# Fitting a minibinder to a DUF192 domain-containing protein

The surface this binder covers, on a bacterial DUF192 domain-containing protein, is made mostly of loops, with a strand and part of a helix alongside. Prolines, leucines and aromatic rings lie among arginines, so the site offers both nonpolar patches and positive charges.

The target sequence is: MRIRQHSRSFILLLAVGLLACSGCREHKTAQPSPAASVESRPGRTAVTIGPARLWVEVVDDEPSRAQGLMFRRELPDDEGMLFVFERPQPLSFWMRNTYLPLDIAFLTDELRVLNIEAMRPLDEGPRYRSRGLARYAVETNQGWFKRNGVKPGDTLSFR

The starting minibinder, 65 residues long, is: SDEELIREFAGMDEEQLMAQIREYVENEEWDKFILIMNFVQREDPDLFEELLDLAIDLFGDDNIY

Structure prediction before any mutation:
């Protein structure tokens, strides 16, 4: 039951995938599974978007989504924020109280990139909108998607 | 059933679809809203873009992130 039961839990369950590195339990010695090369970063979840990796802070409730990256003065180039919603819906974002130059990618319920928009610091209009029903959004430093070869149609995974 | 609703949508013109979408959003019938939007997206992508803009406006300023 991929989406209808617990979308917020779904993200957390996928993060546990890092803990389910079965190779470690089998005590294999020569070539550890990819998990042995996987870094961890407290408060961050590693995601793959198309050909690229990103460390995301996950926001999945109304207060955390509403705050987003407001007031932040720096964001590491390999970090971003993943917005998780309870259901597919038309999404509208702004840059209220947001000093960082950001890009946003909107993703379908299937974690497929719909559209990518560049956003201006402190811009409360125009609104930045999904070009379809989206369940997720990813904010990054501006230019990150293009520099890393991420484009509409690419998918996000938690591996 | 979802199949009965889809047959109803197929009989609607643009004005009827817009009115139904407004009603679903205003009454917070989210499963039906998703169903009608997916139907329009498959059947008439140009209309879908118009109805997406309508839906965003219906969600209002409290749903900007």
């Amino acid at each position: 039951m991929r989406i209808r039961q617990h979308s917020r839990s779904f993200i957390l369950l996928l993060a546990v995938g890092l803990l389910a590195c079965s190779g470690c339990r089998e005590h294999k010695t020569a070539q550890p599974s990819p998990a042995a090369s996987v870094e961890s970063r407290p408060g961050r979840t590693a995601v793959t978007i198309g050909p690229a990796r990103l460390w995301v802070e996950v926001v999945d409730d109304e207060p955390s989504r509403a705050q987003g990256l407001m007031f932040r003065r720096e964001l590491p180039d390999d970090e971003g924020m993943l917005f998780v919603f309870e259901r597919p819906q038309p999404l509208s974002f702004w840059m209220r109280n947001t000093y960082l130059p950001l890009d946003i990618a909107f993703l379908t319920d299937e974690l497929r990139v719909l559209n990518i928009e560049a956003m201006r610091p402190l811009d409360e209009g125009p609104r930045y909108r999904s070009r379809g029903l989206a369940r997720y959004a990813v904010e990054t430093n501006q230019g990150w998607f293009k520099r890393n070869g991420v484009k509409p149609g690419d998918t996000l995974s938690f591996r | 059933s979802d199949e009965e609703l889809i047959r109803e949508f197929a009989g609607m013109d643009e004005e009827q679809l817009m009115a139904q979408i407004r009603e679903y959003v205003e009454n917070e019938e989210w499963d039906k809203f998703i169903l009608i939007m997916n139907f329009v997206q498959r059947e008439d992508p140009d209309l879908f873009e118009e109805l997406l803009d309508l839906a965003i406006d219906l969600f209002g300023d409290d749903n900007i992130y």

At the outset, the binder's third and fourth helices lie against the loops carrying target Pro90 and Leu133, and its C-terminal tail runs beside target Ser92 to Trp94. Each round makes one or two substitutions in the incumbent, the best design so far. All structures and outcomes here come from computational prediction, and none has been measured.

## Round 1: Ile34 to Thr and Tyr65 to Glu

Changing Ile34 to Thr and Tyr65 to Glu gives a design that scores far below the incumbent. Ile34, in helix 3, rests on target Pro88 and Leu133. Tyr65, the binder's last residue, hydrogen-bonds to target Glu62, packs against Arg65, Phe85 and Phe93, and pairs its backbone with Ser92 and Trp94. The variant cannot be placed reliably, so its contacts are unknown. Both substitutions remove nonpolar surface, and either could be responsible.

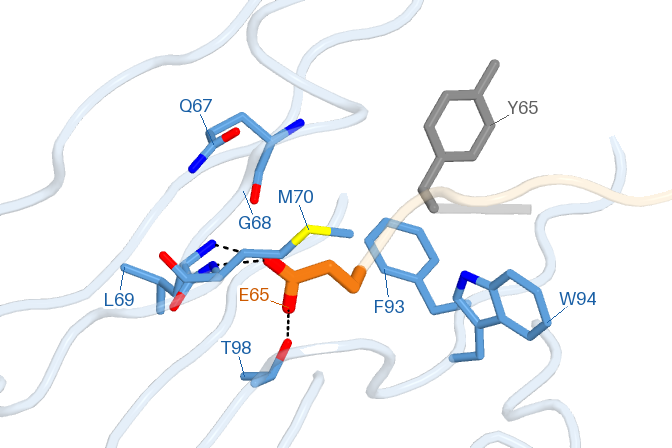
Binder Tyr65 to Glu near target Phe93 and Trp94, with the old side chain gray, the new one orange and target residues blue. Each close-up shows one of several predicted models, with close polar atoms joined by dashes; the text follows the consensus of the predictions, so the two can differ.

## Round 2: Tyr65 to Trp

Tyr65 to Trp scores about level with the incumbent and is not kept. The indole preserves the packing on target Arg65, Phe85 and Phe93, and the backbone pairing survives. It gives up the hydrogen bond to target Glu62 but leans on that residue and on Ala66. The hydroxyl seems dispensable when a larger ring fills the space.

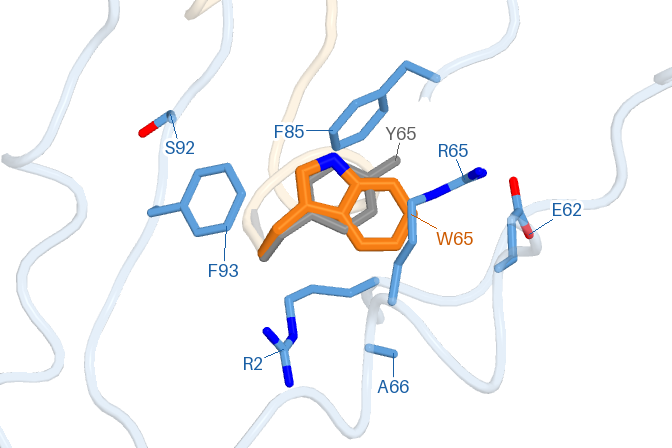
Binder Tyr65 to Trp among target Glu62, Arg65, Ala66, Phe85 and Phe93.

## Round 3: Tyr65 to Met

With Tyr65 to Met, the design falls far below the incumbent. The binder shifts, methionine touches only target Phe93, and the backbone hydrogen bonds to Ser92 and Trp94 disappear. Binder Ile64 also comes away from target Phe93. Taken with the tryptophan result, this suggests that a broad, rigid ring holds the tail in register where a flexible chain cannot.

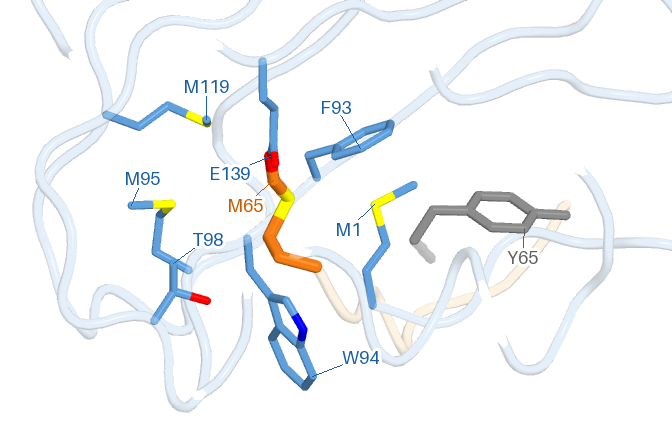
Binder Tyr65 to Met near target Phe93, Trp94 and Met95, with the old binder laid onto the new pose.

## Round 4: Ala55 to Leu and Ile64 to Met

Together, Ala55 to Leu and Ile64 to Met score below the incumbent. In helix 4, leucine settles against target Pro90, which alanine only grazes. In the tail, methionine keeps isoleucine's partners, target Ser92, Phe93, Trp94 and Arg127. Binder Ile56 and Asp61 gain contacts too, so the contacts do not explain the decline.

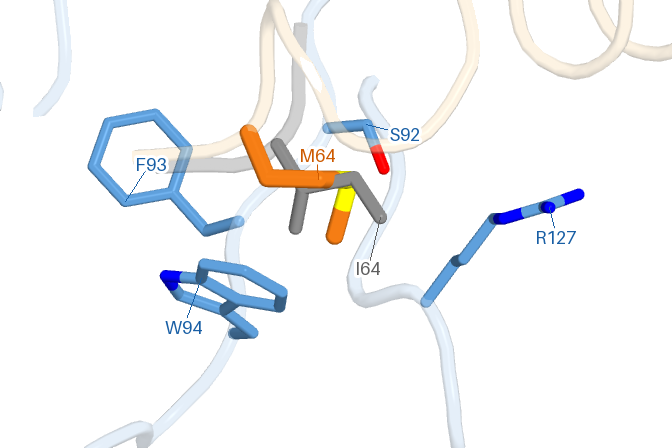
Binder Ile64 to Met beside target Ser92, Phe93, Trp94 and Arg127.

## Round 5: Trp30 to His and Phe59 to Met

Trp30 to His with Phe59 to Met scores above the incumbent, and both substitutions are carried forward. Histidine in helix 3 lies against target Arg87 as tryptophan does, and methionine in helix 4 takes over phenylalanine's contact with target Pro90. Smaller side chains evidently suffice here, but the unchanged partners give no clear reason for the gain, and neither substitution can be credited alone.

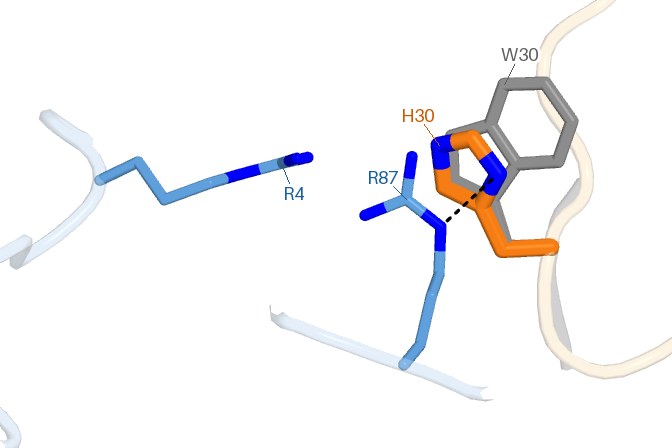
Binder Trp30 to His with target Arg4 and Arg87.

## Round 6: Ile56 to Trp

Ile56 to Trp scores below the new incumbent. This helix 4 position sits on target Pro90 and Arg129, and tryptophan extends its reach to Leu91 and Ser92. Binder Asp53 and Asp57 lose their salt bridges to target Arg129, while binder Asp61 gains one to target Arg127. The indole may be too bulky to sit comfortably between these loops.

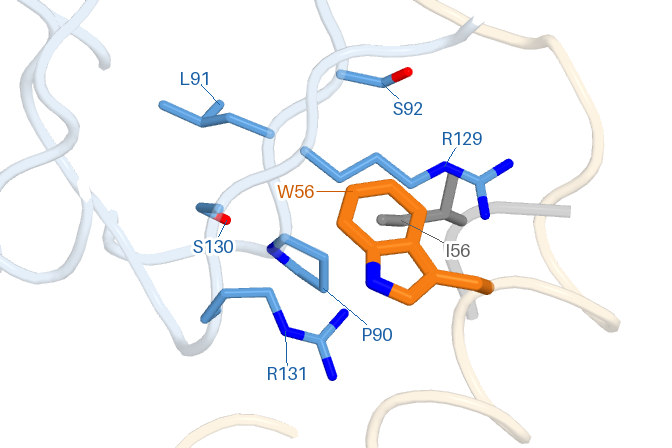
Binder Ile56 to Trp among target Pro90, Leu91, Ser92 and Arg129.

## Round 7: Phe33 to Arg and Asn63 to Val

Phe33 to Arg and Asn63 to Val put the design far below the incumbent. In helix 3, phenylalanine covers target Pro90, whereas arginine turns to Gln89 and hydrogen-bonds to the Pro88 backbone. Binder Met37 picks up target Pro90, but binder Ile34 loses target Leu133. In the tail, valine makes a backbone hydrogen bond to target Ser92, which asparagine hardly reaches. A charge in the nonpolar cluster is a plausible cause, though it is not tested alone.

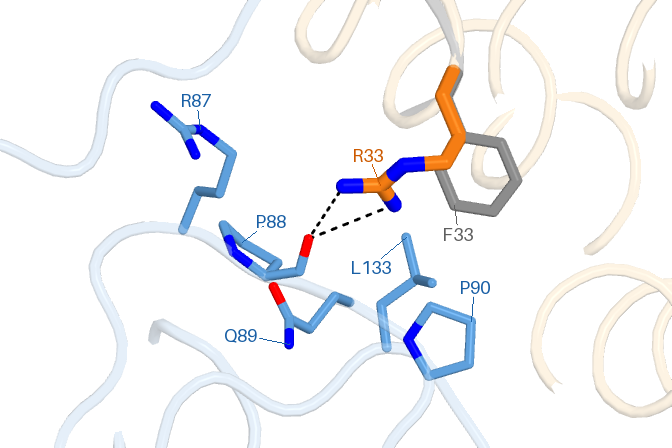
Binder Phe33 to Arg near target Pro88, Gln89, Pro90 and Leu133.

## Round 8: Met37 to Asp and Asn38 to His

The pair Met37 to Asp and Asn38 to His scores far below the incumbent. Both positions are in helix 3, where Met37 presses on target Leu133 and Asn38 only brushes it. The prediction yields no trustworthy placement for the variant. Burying a carboxylate against leucine would be costly, although the histidine may contribute as well.

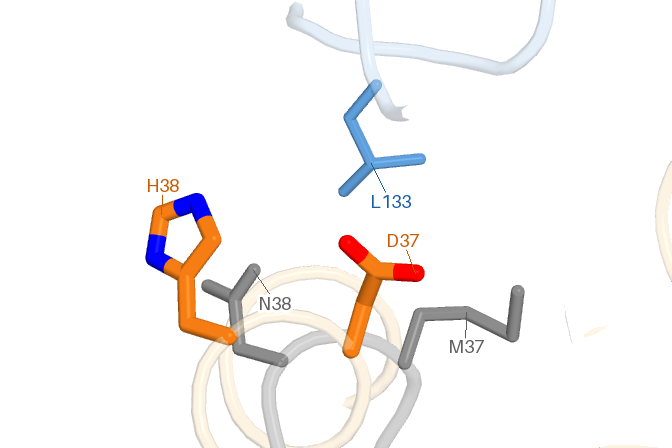
Binder Met37 to Asp and Asn38 to His beside target Leu133.

## Round 9: His30 to Asp and Leu52 to Asn

Combining His30 to Asp with Leu52 to Asn leaves the design far below the incumbent. Aspartate adds a salt bridge to histidine's contact with target Arg87. Leu52, in helix 4, spans target Pro90, Arg131 and Gly132; asparagine keeps only Pro90 of these and hydrogen-bonds to the Ser130 backbone. Binder Glu49 and Asp61 also gain salt bridges. The new polar contacts may fail to repay the lost leucine packing, but the substitutions cannot be separated.

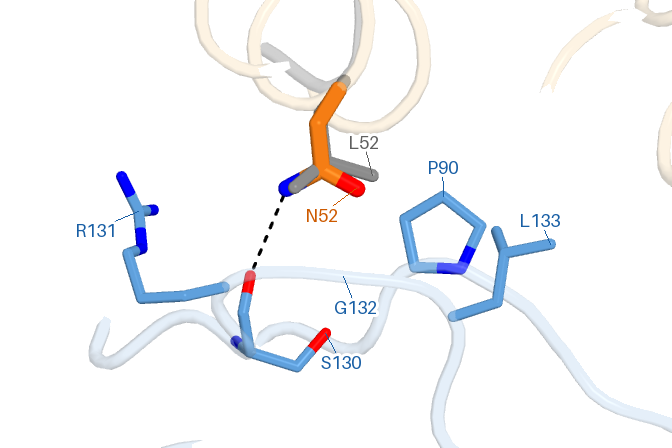
Binder Leu52 to Asn among target Pro90, Ser130, Arg131 and Gly132.

## Round 10: Ile56 to Trp and Ile64 to Val

Ile56 to Trp, now with Ile64 to Val, scores below the incumbent. Tryptophan again adds target Leu91 and Ser92, and the salt bridges to Arg129 again break. The binder moves, with valine holding target Phe93 and Trp94 and trading Pro126 for Arg127. Trimming the tail residue does not rescue the tryptophan.

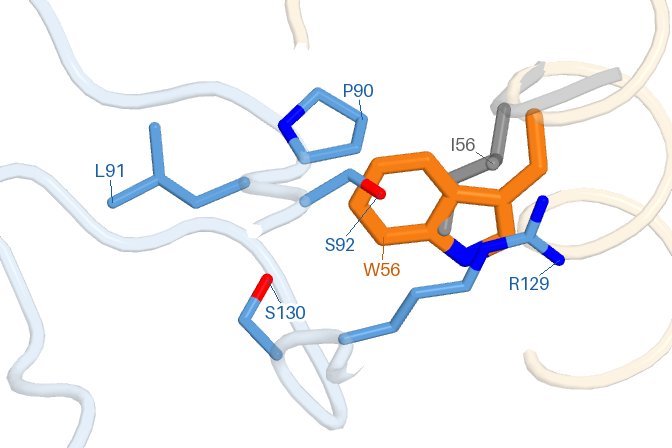
Binder Ile56 to Trp near target Pro90, Leu91, Ser92 and Arg129, with the old binder superimposed on the new pose.

## Round 11: Asp62 to Phe

The Asp62 to Phe variant comes in below the incumbent. Neither side chain at this tail position makes lasting contact with the target. Nearby, binder Asp61 and Ile64 engage target Arg127, and Ile64 leaves target Pro126. These changes do not account for the result; an exposed phenyl ring may simply suit the loop less well than aspartate.

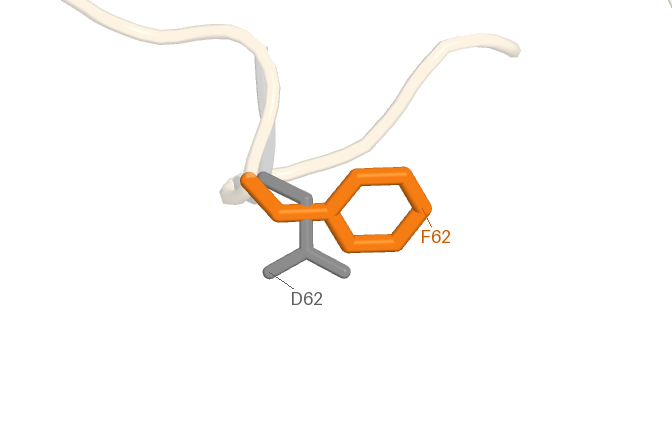
Binder Asp62 to Phe, with no target residue close enough to be drawn.

## Round 12: Asp53 to Glu

Asp53 to Glu scores below the incumbent. Either acid forms a salt bridge from helix 4 to target Arg129, and elsewhere binder Ile64 merely exchanges target Pro126 for Ser92. The longer side chain may cost more to hold in place, but the contacts show no clear cause.

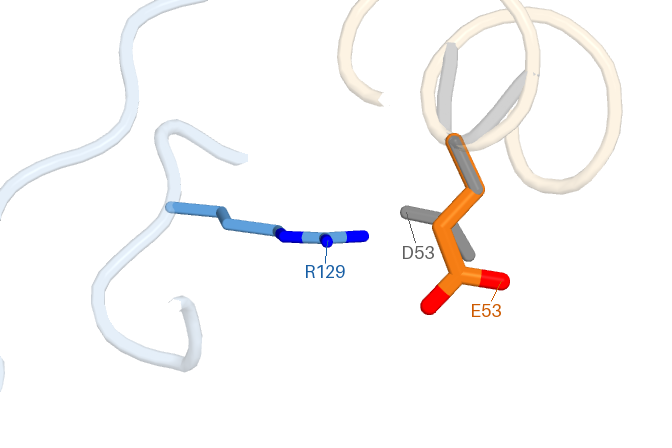
Binder Asp53 to Glu beside target Arg129.

## Round 13: Ile56 to Phe

With Ile56 to Phe, the design scores above the incumbent and replaces it. The ring keeps target Pro90 and Arg129 and adds Leu91. Around it, binder Phe33 reaches target Leu133, Asp61 pairs with target Arg127, and Ile64 moves from target Pro126 to Ser92. Binder Asp53 and Asp57 lose their salt bridges to target Arg129, just as with tryptophan, so that loss alone is unlikely to explain round 6. Fit is the likelier difference, with a phenyl ring filling space that isoleucine leaves open and an indole crowds.

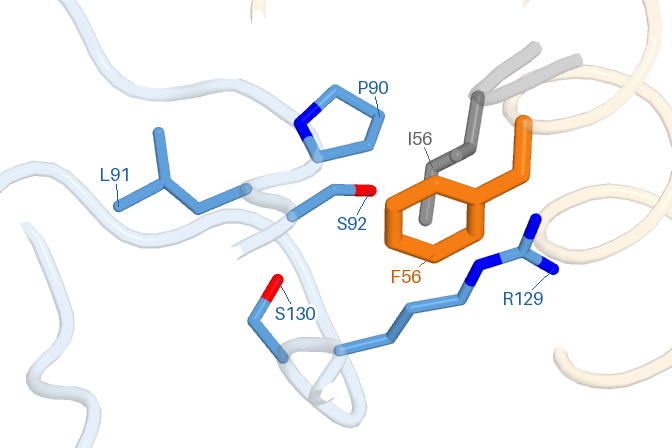
Binder Ile56 to Phe among target Pro90, Leu91, Ser92 and Arg129.

## Round 14: Met37 to Gln

Met37 to Gln scores far below the new incumbent. Glutamine still touches target Leu133, but the surrounding packing loosens: binder Phe33, Ile34 and Phe48 lose target Pro90, Leu133 and Gly132, respectively. A new salt bridge from binder Glu49 to target Arg131 does not compensate. Since the side chains are similar in length, methionine's nonpolar character is probably what holds this cluster together.

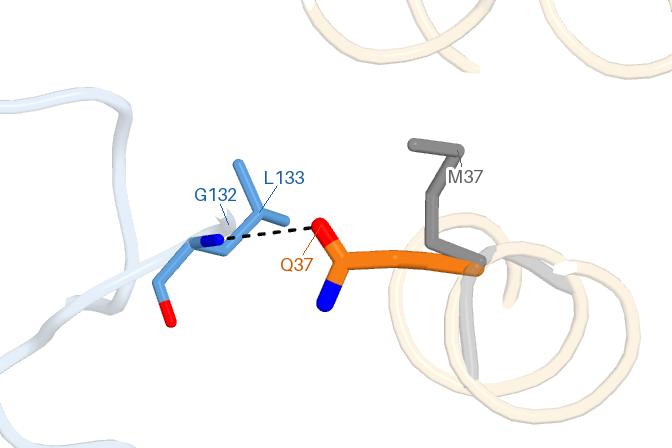
Binder Met37 to Gln near target Gly132 and Leu133, with the old binder laid onto the new pose.

## Round 15: Phe33 to Ile and Ala55 to Thr

Changing Phe33 to Ile and Ala55 to Thr drops the design far below the incumbent. Phenylalanine bridges target Pro90 and Leu133, while isoleucine finds no steady partner. Binder His30 loses target Arg87 and Ile34 loses target Leu133, although binder Asp31 and Asp57 gain salt bridges. Threonine, like alanine, only skims target Pro90, which points to position 33 without proving it.

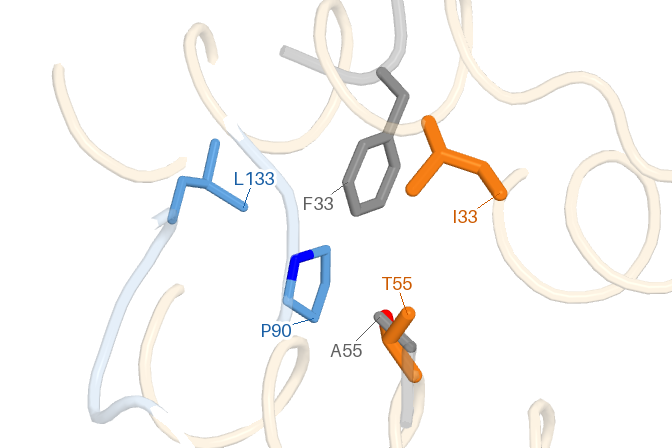
Binder Phe33 to Ile and Ala55 to Thr with target Pro90 and Leu133.

## Round 16: Phe33 to Tyr

Phe33 to Tyr scores below the incumbent. The ring still lies on target Pro90 and Leu133, and binder Phe56 gains target Ser92. No lost contact explains the decline, though the hydroxyl may be poorly accommodated in such nonpolar surroundings.

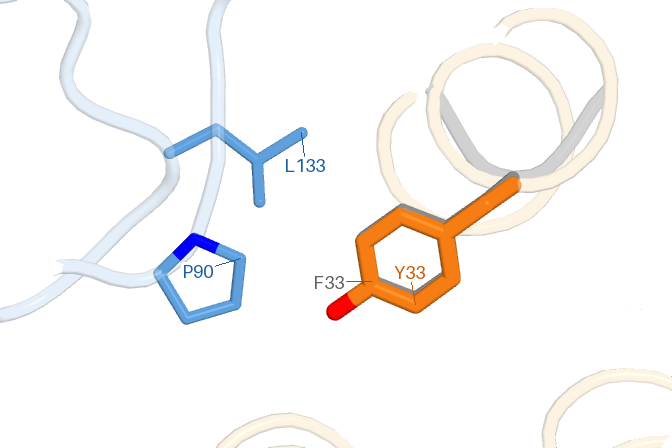
Binder Phe33 to Tyr beside target Pro90 and Leu133.

## Round 17: Leu58 to Ala

Leu58 to Ala roughly ties with the incumbent, which stays. Neither residue at this helix 4 position engages the target consistently, and the other contacts hold, so the leucine appears to add little to the interface.

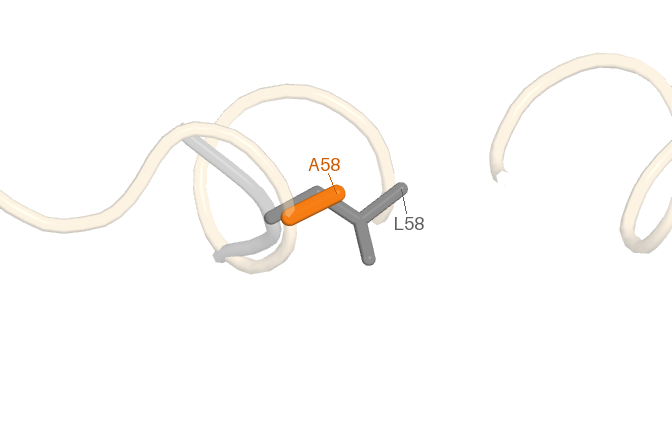
Binder Leu58 to Ala, with the old binder laid onto the new pose and no target residue near enough to draw.

## Round 18: Met59 to Glu and Ile64 to Leu

Met59 to Glu with Ile64 to Leu scores about even with the incumbent, and neither is kept. Glutamate gives up methionine's contact with target Pro90, while leucine retains target Ser92, Phe93, Trp94 and Arg127. Binder Phe56 also picks up target Ser92. The contact at position 59 looks expendable, unless the leucine offsets its loss.

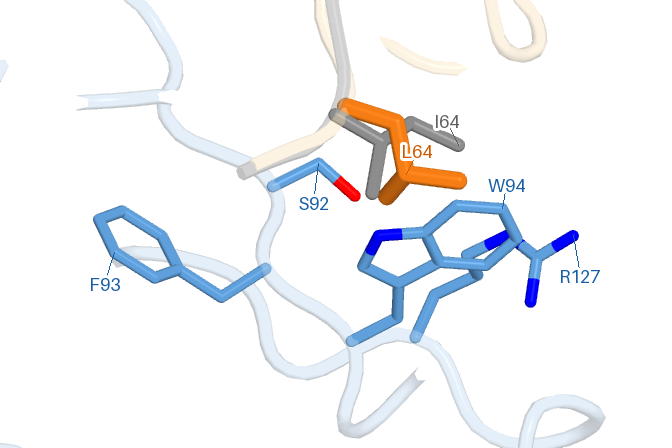
Binder Ile64 to Leu beside target Ser92, Phe93, Trp94 and Arg127.

## Round 19: Phe56 to Leu

With Phe56 to Leu, the design scores below the incumbent. Leucine touches the same target residues, Pro90, Leu91 and Arg129, and binder Asp53 and Asp57 regain their salt bridges to Arg129. Binder Phe33, however, loses target Leu133. The flat ring and its accompanying packing seem to be worth more than the restored ion pairs.

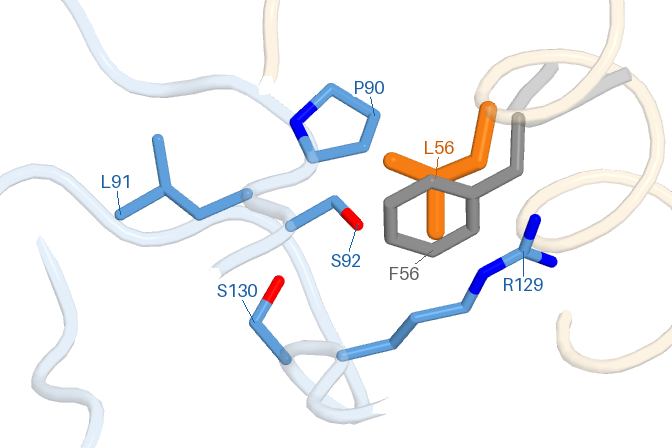
Binder Phe56 to Leu among target Pro90, Leu91, Ser92 and Arg129.

## The final design: Trp30 to His, Ile56 to Phe and Phe59 to Met

The best design is the one from round 13, which also carries the substitutions from round 5. It scores far above the starting design, and its interface is predicted with confidence.

Its sequence is: SDEELIREFAGMDEEQLMAQIREYVENEEHDKFILIMNFVQREDPDLFEELLDLAFDLMGDDNIY

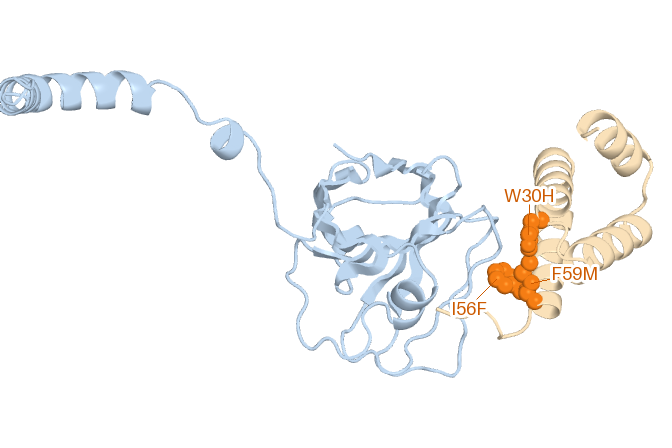
The final complex, with the target pale blue, the binder pale orange and the side chains that differ from the start as orange spheres.

## What this target wants from a binder

The predictions favor a continuous nonpolar face over target Pro90, Gly132 and Leu133, supplied by binder Phe33, Ile34, Met37, Phe48, Leu52 and Phe56. Single substitutions give the firmest evidence: phenylalanine is preferred to tyrosine at 33, methionine to glutamine at 37, and phenylalanine to isoleucine, leucine and tryptophan at 56. The case for Ile34 and Leu52 rests on paired substitutions, and Phe48 is untested.

In the binder's tail, they favor a large aromatic at 65, tyrosine or tryptophan, lying on target Phe85 and Phe93 with its backbone paired to Ser92 and Trp94. Binder position 64 appears to accept isoleucine or leucine. His30 and Met59 are favored as a pair, aspartate is preferred to the alternatives tried at 53 and 62, and position 58 tolerates alanine.

The predictions disfavor polar or charged groups in the nonpolar face, loss of the ring at 65, and excess bulk at 56. Although the site is rich in arginines, extra salt bridges do not make up for lost nonpolar packing in these models.